An antibody against the bacterial HicB-like antitoxin domain-containing protein faces a mixed chemical problem. The site combines strands rich in histidine and aromatic rings with a helical surface where small hydrophobic side chains lie beside acidic ones. A binder must cover the nonpolar patches without stranding polar groups away from water.

Target sequence: MTKSYTYRTIIEPDGKFFHGYVPALSGCHTFGKTIAETKRHLKDAIEVYIESLIQEKKIIPSDASFESFETVSFPYPHKVYA

Starting antibody Fv: VH: EVQLVESGGGLVQPGGSLRLSCAASGFDVSRYYIHWVRQAPGKGLEWIGEIFLPSDWTNVHEKFKDRFTISVDKAKNSAYLQMNSLRAEDTAVYYCTRPRFGGDGVIEFAVWGQGTLVTVSS VL: DIQLTQSPSSLSASVGDRVTITCRASESISSSGYNFLQWYQQKPGKAPKLLIYAASKLQSGVPSRFSGSGSGTDFTLTISSLQPEDFATYYCQQGSALKTFGQGTKLEIK

This is the structural model for those sequences.
Amino acid sequence: MTKSYTYRTIIEPDGKFFHGYVPALSGCHTFGKTIAETKRHLKDAIEVYIESLIQEKKIIPSDASFESFETVSFPYPHKVYA
Amino acid sequence: EVQLVESGGGLVQPGGSLRLSCAASGFDVSRYYIHWVRQAPGKGLEWIGEIFLPSDWTNVHEKFKDRFTISVDKAKNSAYLQMNSLRAEDTAVYYCTRPRFGGDGVIEFAVWGQGTLVTVSS
Amino acid sequence: DIQLTQSPSSLSASVGDRVTITCRASESISSSGYNFLQWYQQKPGKAPKLLIYAASKLQSGVPSRFSGSGSGTDFTLTISSLQPEDFATYYCQQGSALKTFGQGTKLEIK
Repeated sequence: MTKSYTYRTIIEPDGKFFHGYVPALSGCHTFGKTIAETKRHLKDAIEVYIESLIQEKKIIPSDASFESFETVSFPYPHKVYA
Repeated sequence: EVQLVESGGGLVQPGGSLRLSCAASGFDVSRYYIHWVRQAPGKGLEWIGEIFLPSDWTNVHEKFKDRFTISVDKAKNSAYLQMNSLRAEDTAVYYCTRPRFGGDGVIEFAVWGQGTLVTVSS
Repeated sequence: DIQLTQSPSSLSASVGDRVTITCRASESISSSGYNFLQWYQQKPGKAPKLLIYAASKLQSGVPSRFSGSGSGTDFTLTISSLQPEDFATYYCQQGSALKTFGQGTKLEIK
């Protein structure tokens, strides 16, 4: 029987690289040269991270977060003022 | 017990080559980021690069890319730093280090070896 | 590369003193509430020892007199009551793709 774990991942620019991390897994970070590569590296890192938690008999965190995206629009171009 | 032991340092002439070894025990080197960090005498710490075998990822700082290569031998549970075209400014103690967990590779250096001295002098 | 500048470069203090060391990054090393900043202690002839990771999290086995704080570009290591074994050099380190260390802060006995 296989148990699946699902986590949100975040990928951000980091100079010429991309930095990927997993908010629910403290310390689970990786890097890549492209977003696609960083996503693959994140999957590899998550797998090894969870294996380490299992070996140390620690609780495997779940990601119960909900996220959404909202778009708002304003007239442009205007000078920005307070 | 989790341990890293560096070896292969010594005296070498400018232009020479040297391979440093990082023998791991108590954990599987192929499941961790392994980093190399050096420290010139009386100076601060300098990151050289890293390897994470599960992703076939190596990253060596551009300062060293043309002369230094990082590799892992899973069968020997060891990482290596190959240094070519050595210069006097490469004289330093060389450390290997790993993070706290497997897959946790890029933020902190939790386990360190004792270091191995490389002296580049004619 | 992200440059890390530590202040002071050296200081003298007495046992029992409260000591504060700062680390400033040339650009933000925080993202979505995560701080990619570590602190290390190094004694002569020894490898560095991890004290603090993620700016404020205490590494296992490190005494609670060590604490870290900060975010963005400005970070602080504090030793609340200095002990004889705390005289050492301290380094900050950032964990972006191209890791860098601060130049170090040497803490000497007065």

All structures and binding effects here are computed, and confirming them would take experiments. Numbering runs sequentially along each chain, and antibody residues are marked heavy or light.

## Mutant 1

Heavy Tyr32 grazes target Ser52, light Phe36 rests against target His19 and His29, and light Lys99 brushes target Phe31. Is heavy p.Tyr32Met + light p.Phe36Met + light p.Lys99Tyr an upgrade or a downgrade?

A large predicted downgrade. No reliable pose emerges, and the three substitutions cannot be judged separately.

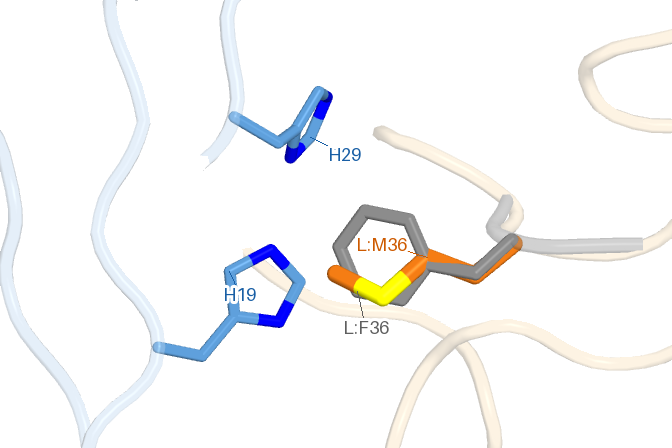
Light p.Phe36Met is overlaid on the earlier pose near target His19 and His29, with the old side chain gray, the new orange and the target blue. Only one of the repeated predictions is pictured each time, with dashes for its possible hydrogen bonds; a bond that most other predictions lack is treated as absent in the text.

## Mutant 2

Heavy Tyr33, in CDR-H1, hydrogen-bonds to target Thr30. Does heavy p.Tyr33Leu gain or lose affinity?

It loses much of its predicted affinity and cannot be placed with confidence. Leucine lacks both ring and hydroxyl, and either might matter.

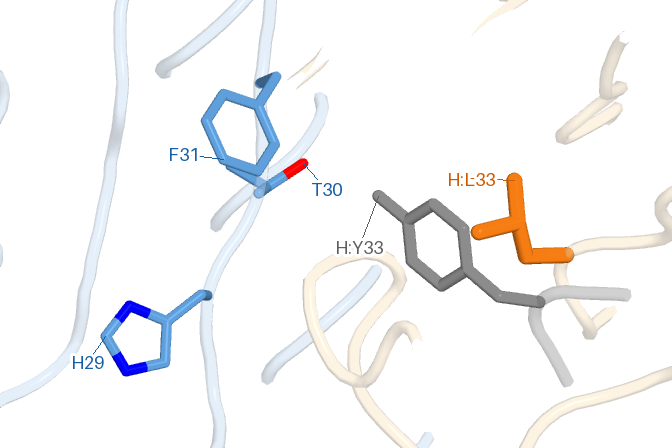
Heavy p.Tyr33Leu appears with target His29, Thr30 and Phe31.

## Mutant 3

Heavy Ile107, in CDR-H3, leans on target His29. With heavy p.Ile107Ser, would the antibody hold on more firmly?

No, about as firmly as before in the prediction, so the starting design stays. Serine makes no lasting contact. Elsewhere, light Ser31 gains a hydrogen bond to target His19 while heavy Trp57 leaves target Phe31, among shifts that may cancel out.

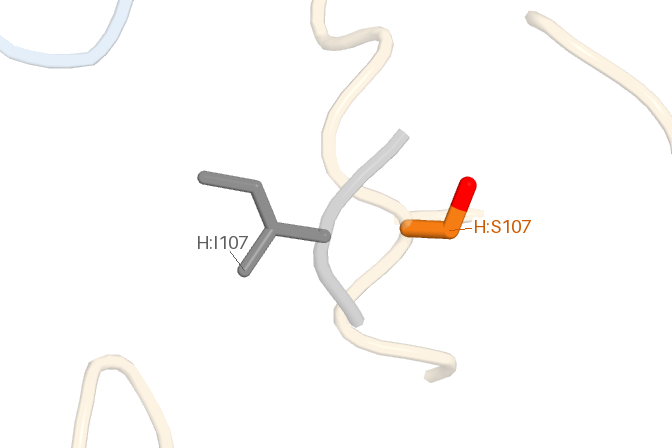
Heavy p.Ile107Ser is shown with the old binder laid onto the new pose.

## Mutant 4

Heavy Gly103, in CDR-H3, skims target residues including Ala45, Val48 and Tyr49. Does heavy p.Gly103Asp compromise binding relative to the running best?

Yes, predicted binding suffers severely, and the pose is uncertain. This largely nonpolar spot probably has little room for a carboxylate.

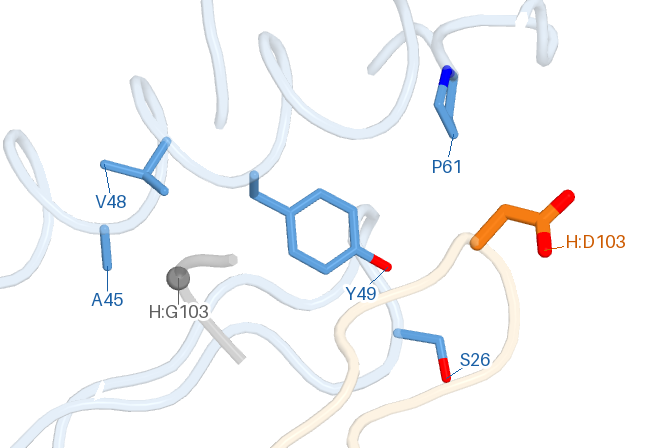
Heavy p.Gly103Asp is overlaid on the earlier pose near target Ala45, Val48 and Tyr49.

## Mutant 5

Heavy Pro54, in CDR-H2, sits against target Val48. True or false: heavy p.Pro54Ala binds less tightly than the running best?

True, it is predicted to bind less tightly. No dependable pose shows why, but proline may supply both nonpolar contact and loop rigidity.

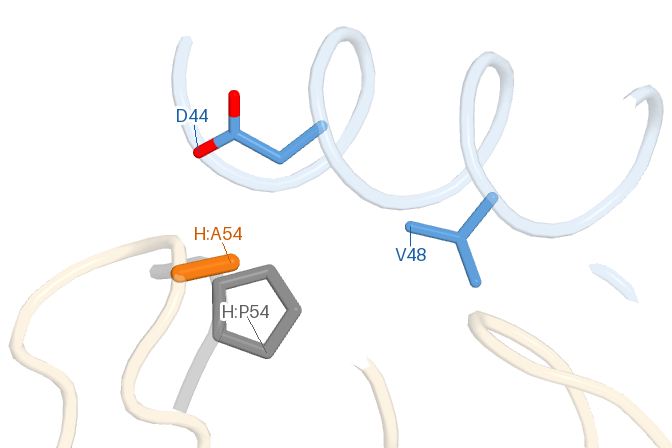
Heavy p.Pro54Ala appears with target Asp44 and Val48.

## Mutant 6

Light Phe36, in CDR-L1, contacts target His19 and His29. If we introduce light p.Phe36Leu, should we expect improvement?

Yes, improvement is expected, and this becomes the running best. Leucine keeps only the His19 contact. Heavy Phe52 now meets target Val48, heavy Ser55 settles against target Asp44, and heavy Glu62 forms a salt bridge with target Lys16. The smaller hydrophobic side chain may let the whole antibody seat better.

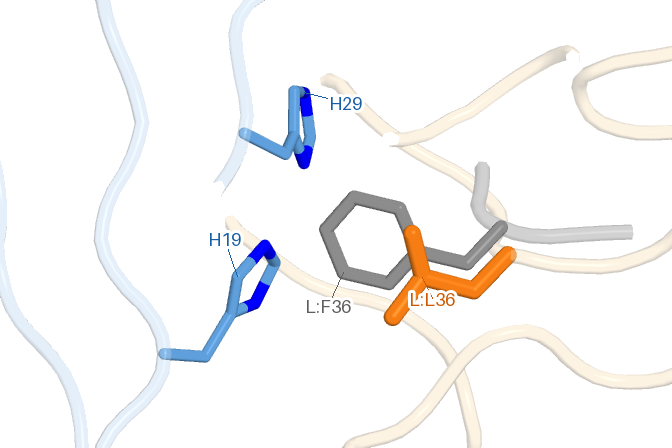
Light p.Phe36Leu appears with target His19 and His29.

## Mutant 7

Heavy Ser55 touches target His41 and hydrogen-bonds to target Asp44, heavy Arg100 grazes target Ser26, and light Leu36 contacts target His19. Is heavy p.Ser55Ala + heavy p.Arg100Glu + light p.Leu36Tyr an upgrade or a downgrade?

A steep computed downgrade, without a trustworthy pose. The lost hydroxyl, reversed charge or added bulk could each contribute.

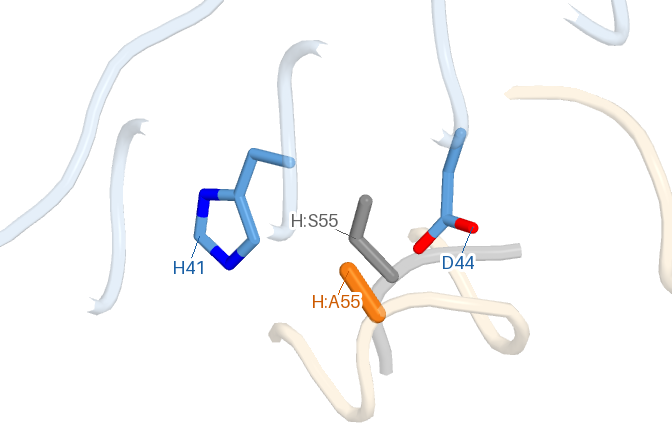
Heavy p.Ser55Ala appears with target His41 and Asp44.

## Mutant 8

Heavy Ser55, in CDR-H2, lies against target His41 and Asp44, hydrogen-bonding to the latter. Does heavy p.Ser55Gly gain or lose affinity?

Modelled affinity falls sharply, and the pose is unresolved. Glycine offers the carboxylate no hydroxyl and may also loosen the loop.

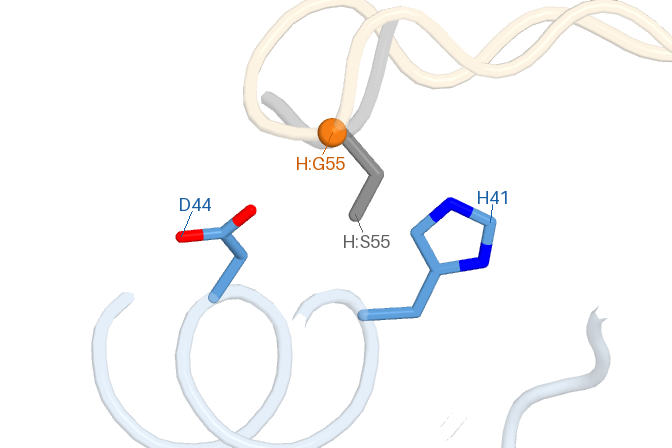
Heavy p.Ser55Gly appears with target His41 and Asp44.

## Mutant 9

Heavy Arg31, in CDR-H1, forms a salt bridge with target Glu51. Would heavy p.Arg31Tyr hold the target more firmly?

No, less firmly by prediction. Tyrosine lies against target Val48 and Glu51, but that apparently cannot replace the charge pair. The bridge from heavy Glu62 to target Lys16 also disappears.

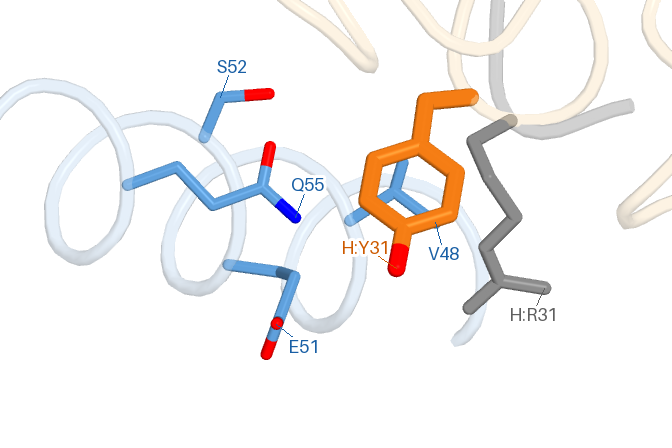
Heavy p.Arg31Tyr appears with target Val48, Glu51, Ser52 and Gln55.

## Mutant 10

In the running best's CDR-H3, heavy Asp104 touches target Gly27, heavy Val106 touches target Gly27 and His29, and heavy Ile107 has no stable partner. Does heavy p.Asp104Pro + p.Val106Ala + p.Ile107Leu compromise binding?

No, it is a predicted improvement, and all three carry forward. The proline makes a backbone hydrogen bond with target His29 and meets target Ala45 and Tyr49. The leucine covers target His29 and Phe31, while the alanine only brushes that histidine. Better nonpolar fit may outweigh losses such as heavy Gly102's backbone bond to target Tyr49, but no single substitution can take the credit.

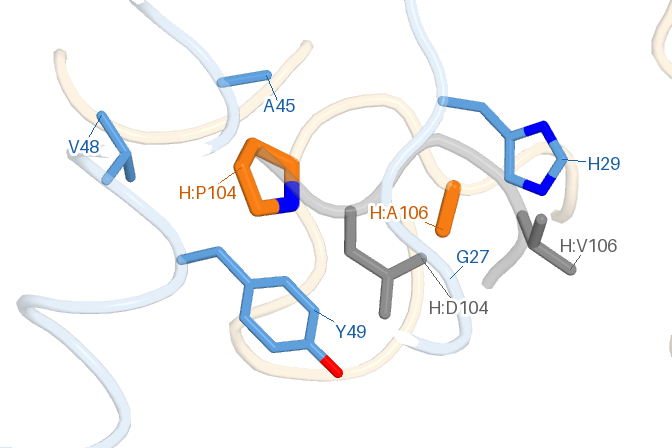
Heavy p.Asp104Pro + p.Val106Ala appears with target Gly27, His29, Ala45 and Tyr49.

## Mutant 11

With CDR-H3 remodelled, heavy Arg31 still pairs with target Glu51. True or false: heavy p.Arg31Tyr binds less tightly than this running best?

True, far less tightly in the computation, and now without a credible pose. Losses in both backgrounds suggest that the positive charge matters.

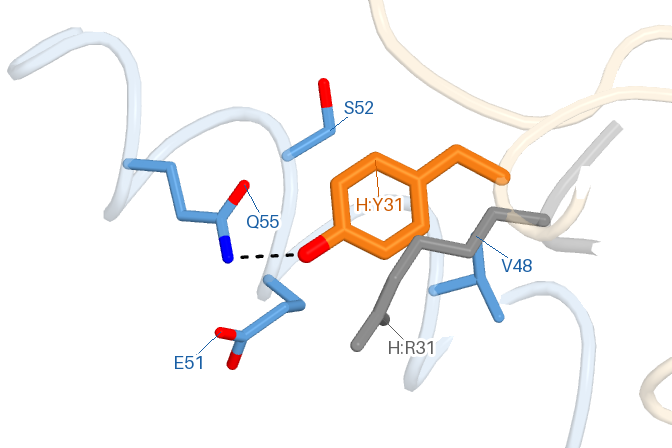
Heavy p.Arg31Tyr appears with target Val48, Glu51, Ser52 and Gln55.

## Mutant 12

Heavy Tyr33 retains its hydrogen bond to target Thr30. If we introduce heavy p.Tyr33Thr, should we expect improvement?

No, expect a large decline, with no settled pose. Threonine has a hydroxyl but probably lacks the reach to use it as tyrosine does.

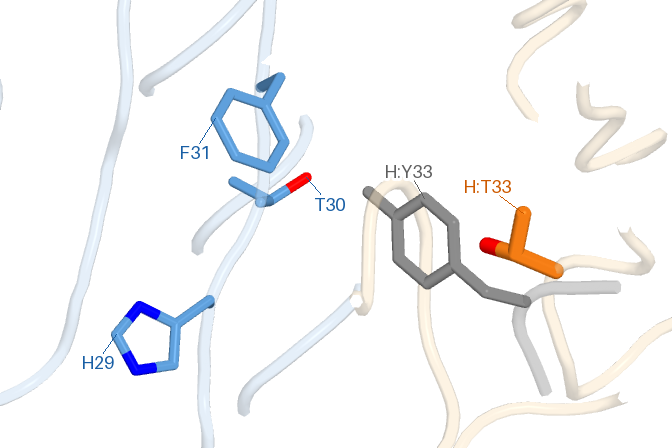
Heavy p.Tyr33Thr appears with target His29, Thr30 and Phe31.

## Mutant 13

Heavy Leu107 nestles against target His29 and Phe31. Is heavy p.Leu107His an upgrade or a downgrade?

A predicted downgrade. Histidine keeps only the Phe31 contact. Polar serine is tolerated here in the starting design, so any preference for leucine may depend on the remodelled loop.

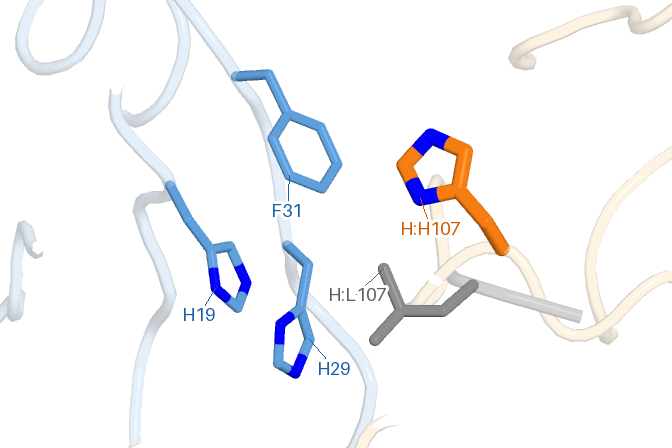
Heavy p.Leu107His appears with target His19, His29 and Phe31.

## Mutant 14

Heavy Trp57 spans target Phe17, Phe31, Gly32, Lys33 and His41. Heavy Pro104 engages target His29, Ala45 and Tyr49. Light Tyr34 hydrogen-bonds to target Glu12 and His19 and touches nearby rings. Does heavy p.Trp57Thr + heavy p.Pro104Phe + light p.Tyr34Ser gain or lose affinity?

It loses predicted affinity heavily, and its placement is unclear. Removing two large rings while crowding another into CDR-H3 could explain this, though the effects are inseparable.

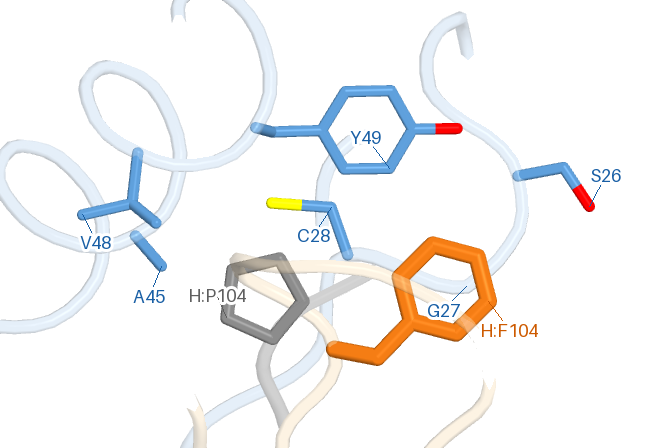
Heavy p.Pro104Phe appears with target Cys28, Ala45, Val48 and Tyr49.

## Mutant 15

Heavy Tyr33 bonds to target Thr30, heavy Gly105 skims target Gly27 and His29, and light Leu98 rests on target Phe17. Would heavy p.Tyr33Lys + heavy p.Gly105Ala + light p.Leu98Pro hold on more firmly?

No, far less firmly as modelled, with no reliable pose. Losing the tyrosine may suffice, given its single mutants, but the other substitutions could also hurt.

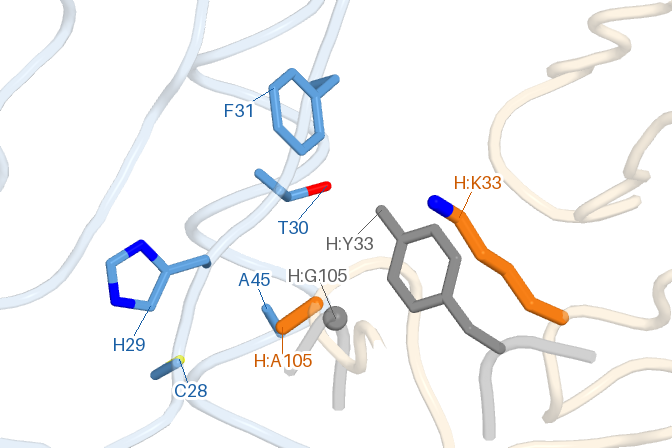
Heavy p.Tyr33Lys + p.Gly105Ala appears with target His29, Thr30 and Phe31.

## Mutant 16

Heavy Phe52, in CDR-H2, presses against target Ala45. Does heavy p.Phe52Arg compromise binding?

Yes, predicted binding drops greatly, and the complex is poorly defined. A charged side chain probably fits badly against this hydrophobic part of the helix.

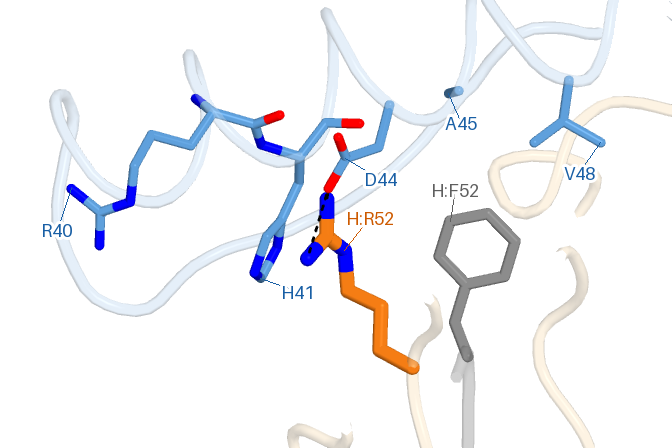
Heavy p.Phe52Arg appears with target Arg40, His41, Asp44, Ala45 and Val48.

## Mutant 17

Heavy Glu50, in CDR-H2, only just reaches target Phe31. True or false: heavy p.Glu50Arg binds less tightly than the running best?

True, weaker binding is predicted. Arginine's own contact is equally faint, but heavy Trp57 loses target Gly32 and Lys33, and light Tyr34 loses target Tyr21. The harm therefore seems indirect.

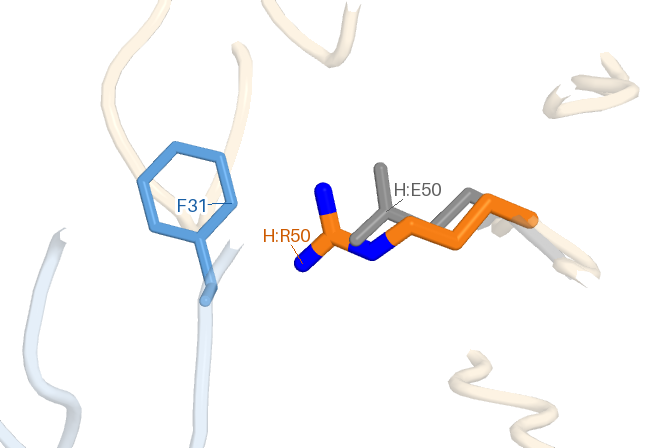
Heavy p.Glu50Arg appears with target Phe31.

## Mutant 18

Heavy Pro99, in CDR-H3, makes no persistent target contact. If we introduce heavy p.Pro99Gly, should we expect improvement?

Yes, improvement is expected, and the substitution is kept. Glycine also lacks a lasting partner, but heavy Phe101 gains target Glu56 while heavy Pro104 leaves target Tyr49. Backbone freedom may let the loop settle better, although the contacts alone do not explain the gain.

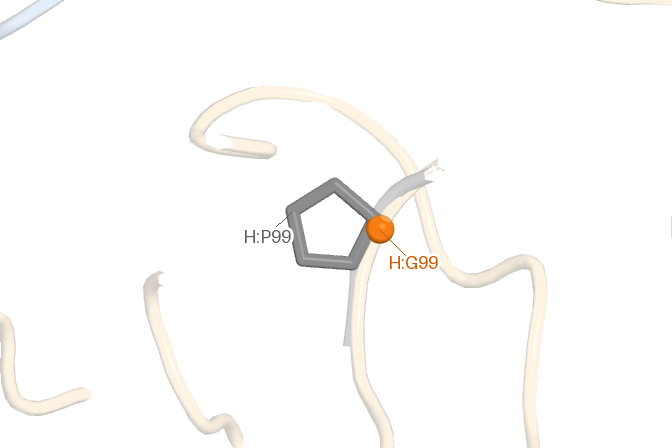
Heavy p.Pro99Gly is shown with no target residue close enough to draw.

## What the predictions favor

Mutant 18 is the overall best, predicted to bind far better than the start. It carries light p.Phe36Leu and heavy p.Pro99Gly + p.Asp104Pro + p.Val106Ala + p.Ile107Leu.

Final sequence: VH: EVQLVESGGGLVQPGGSLRLSCAASGFDVSRYYIHWVRQAPGKGLEWIGEIFLPSDWTNVHEKFKDRFTISVDKAKNSAYLQMNSLRAEDTAVYYCTRGRFGGPGALEFAVWGQGTLVTVSS VL: DIQLTQSPSSLSASVGDRVTITCRASESISSSGYNLLQWYQQKPGKAPKLLIYAASKLQSGVPSRFSGSGSGTDFTLTISSLQPEDFATYYCQQGSALKTFGQGTKLEIK

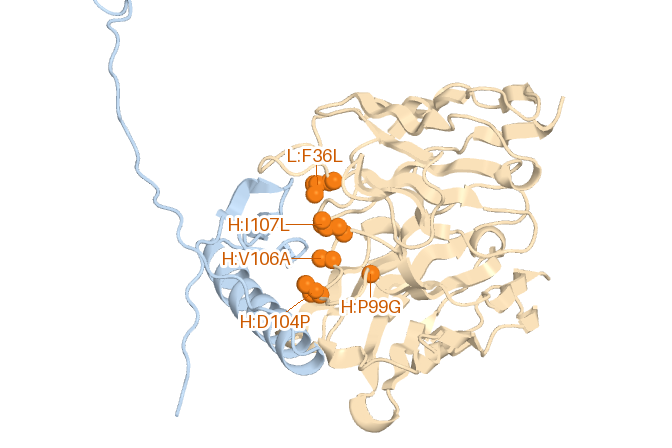
The final complex shows the target in pale blue and the binder in pale orange, with changed side chains as orange spheres.

The predictions favor keeping specific polar partners: positive heavy Arg31 for target Glu51, long-reaching heavy Tyr33 for target Thr30, and heavy Ser55's hydroxyl for target Asp44. Around these they favor nonpolar cover, with heavy Phe52 and Pro54 by the helix and light Leu36 on target His19. Heavy Trp57 spreads across target Phe17, Phe31 and their neighbors, though it is never tested alone.

In CDR-H3, they favor glycine at heavy 99 and 103, with heavy Pro104, Ala106 and Leu107 as a set. They argue against stripping the polar partners, placing charge at heavy 52 or 103, reversing it at heavy 50, or putting histidine at heavy 107.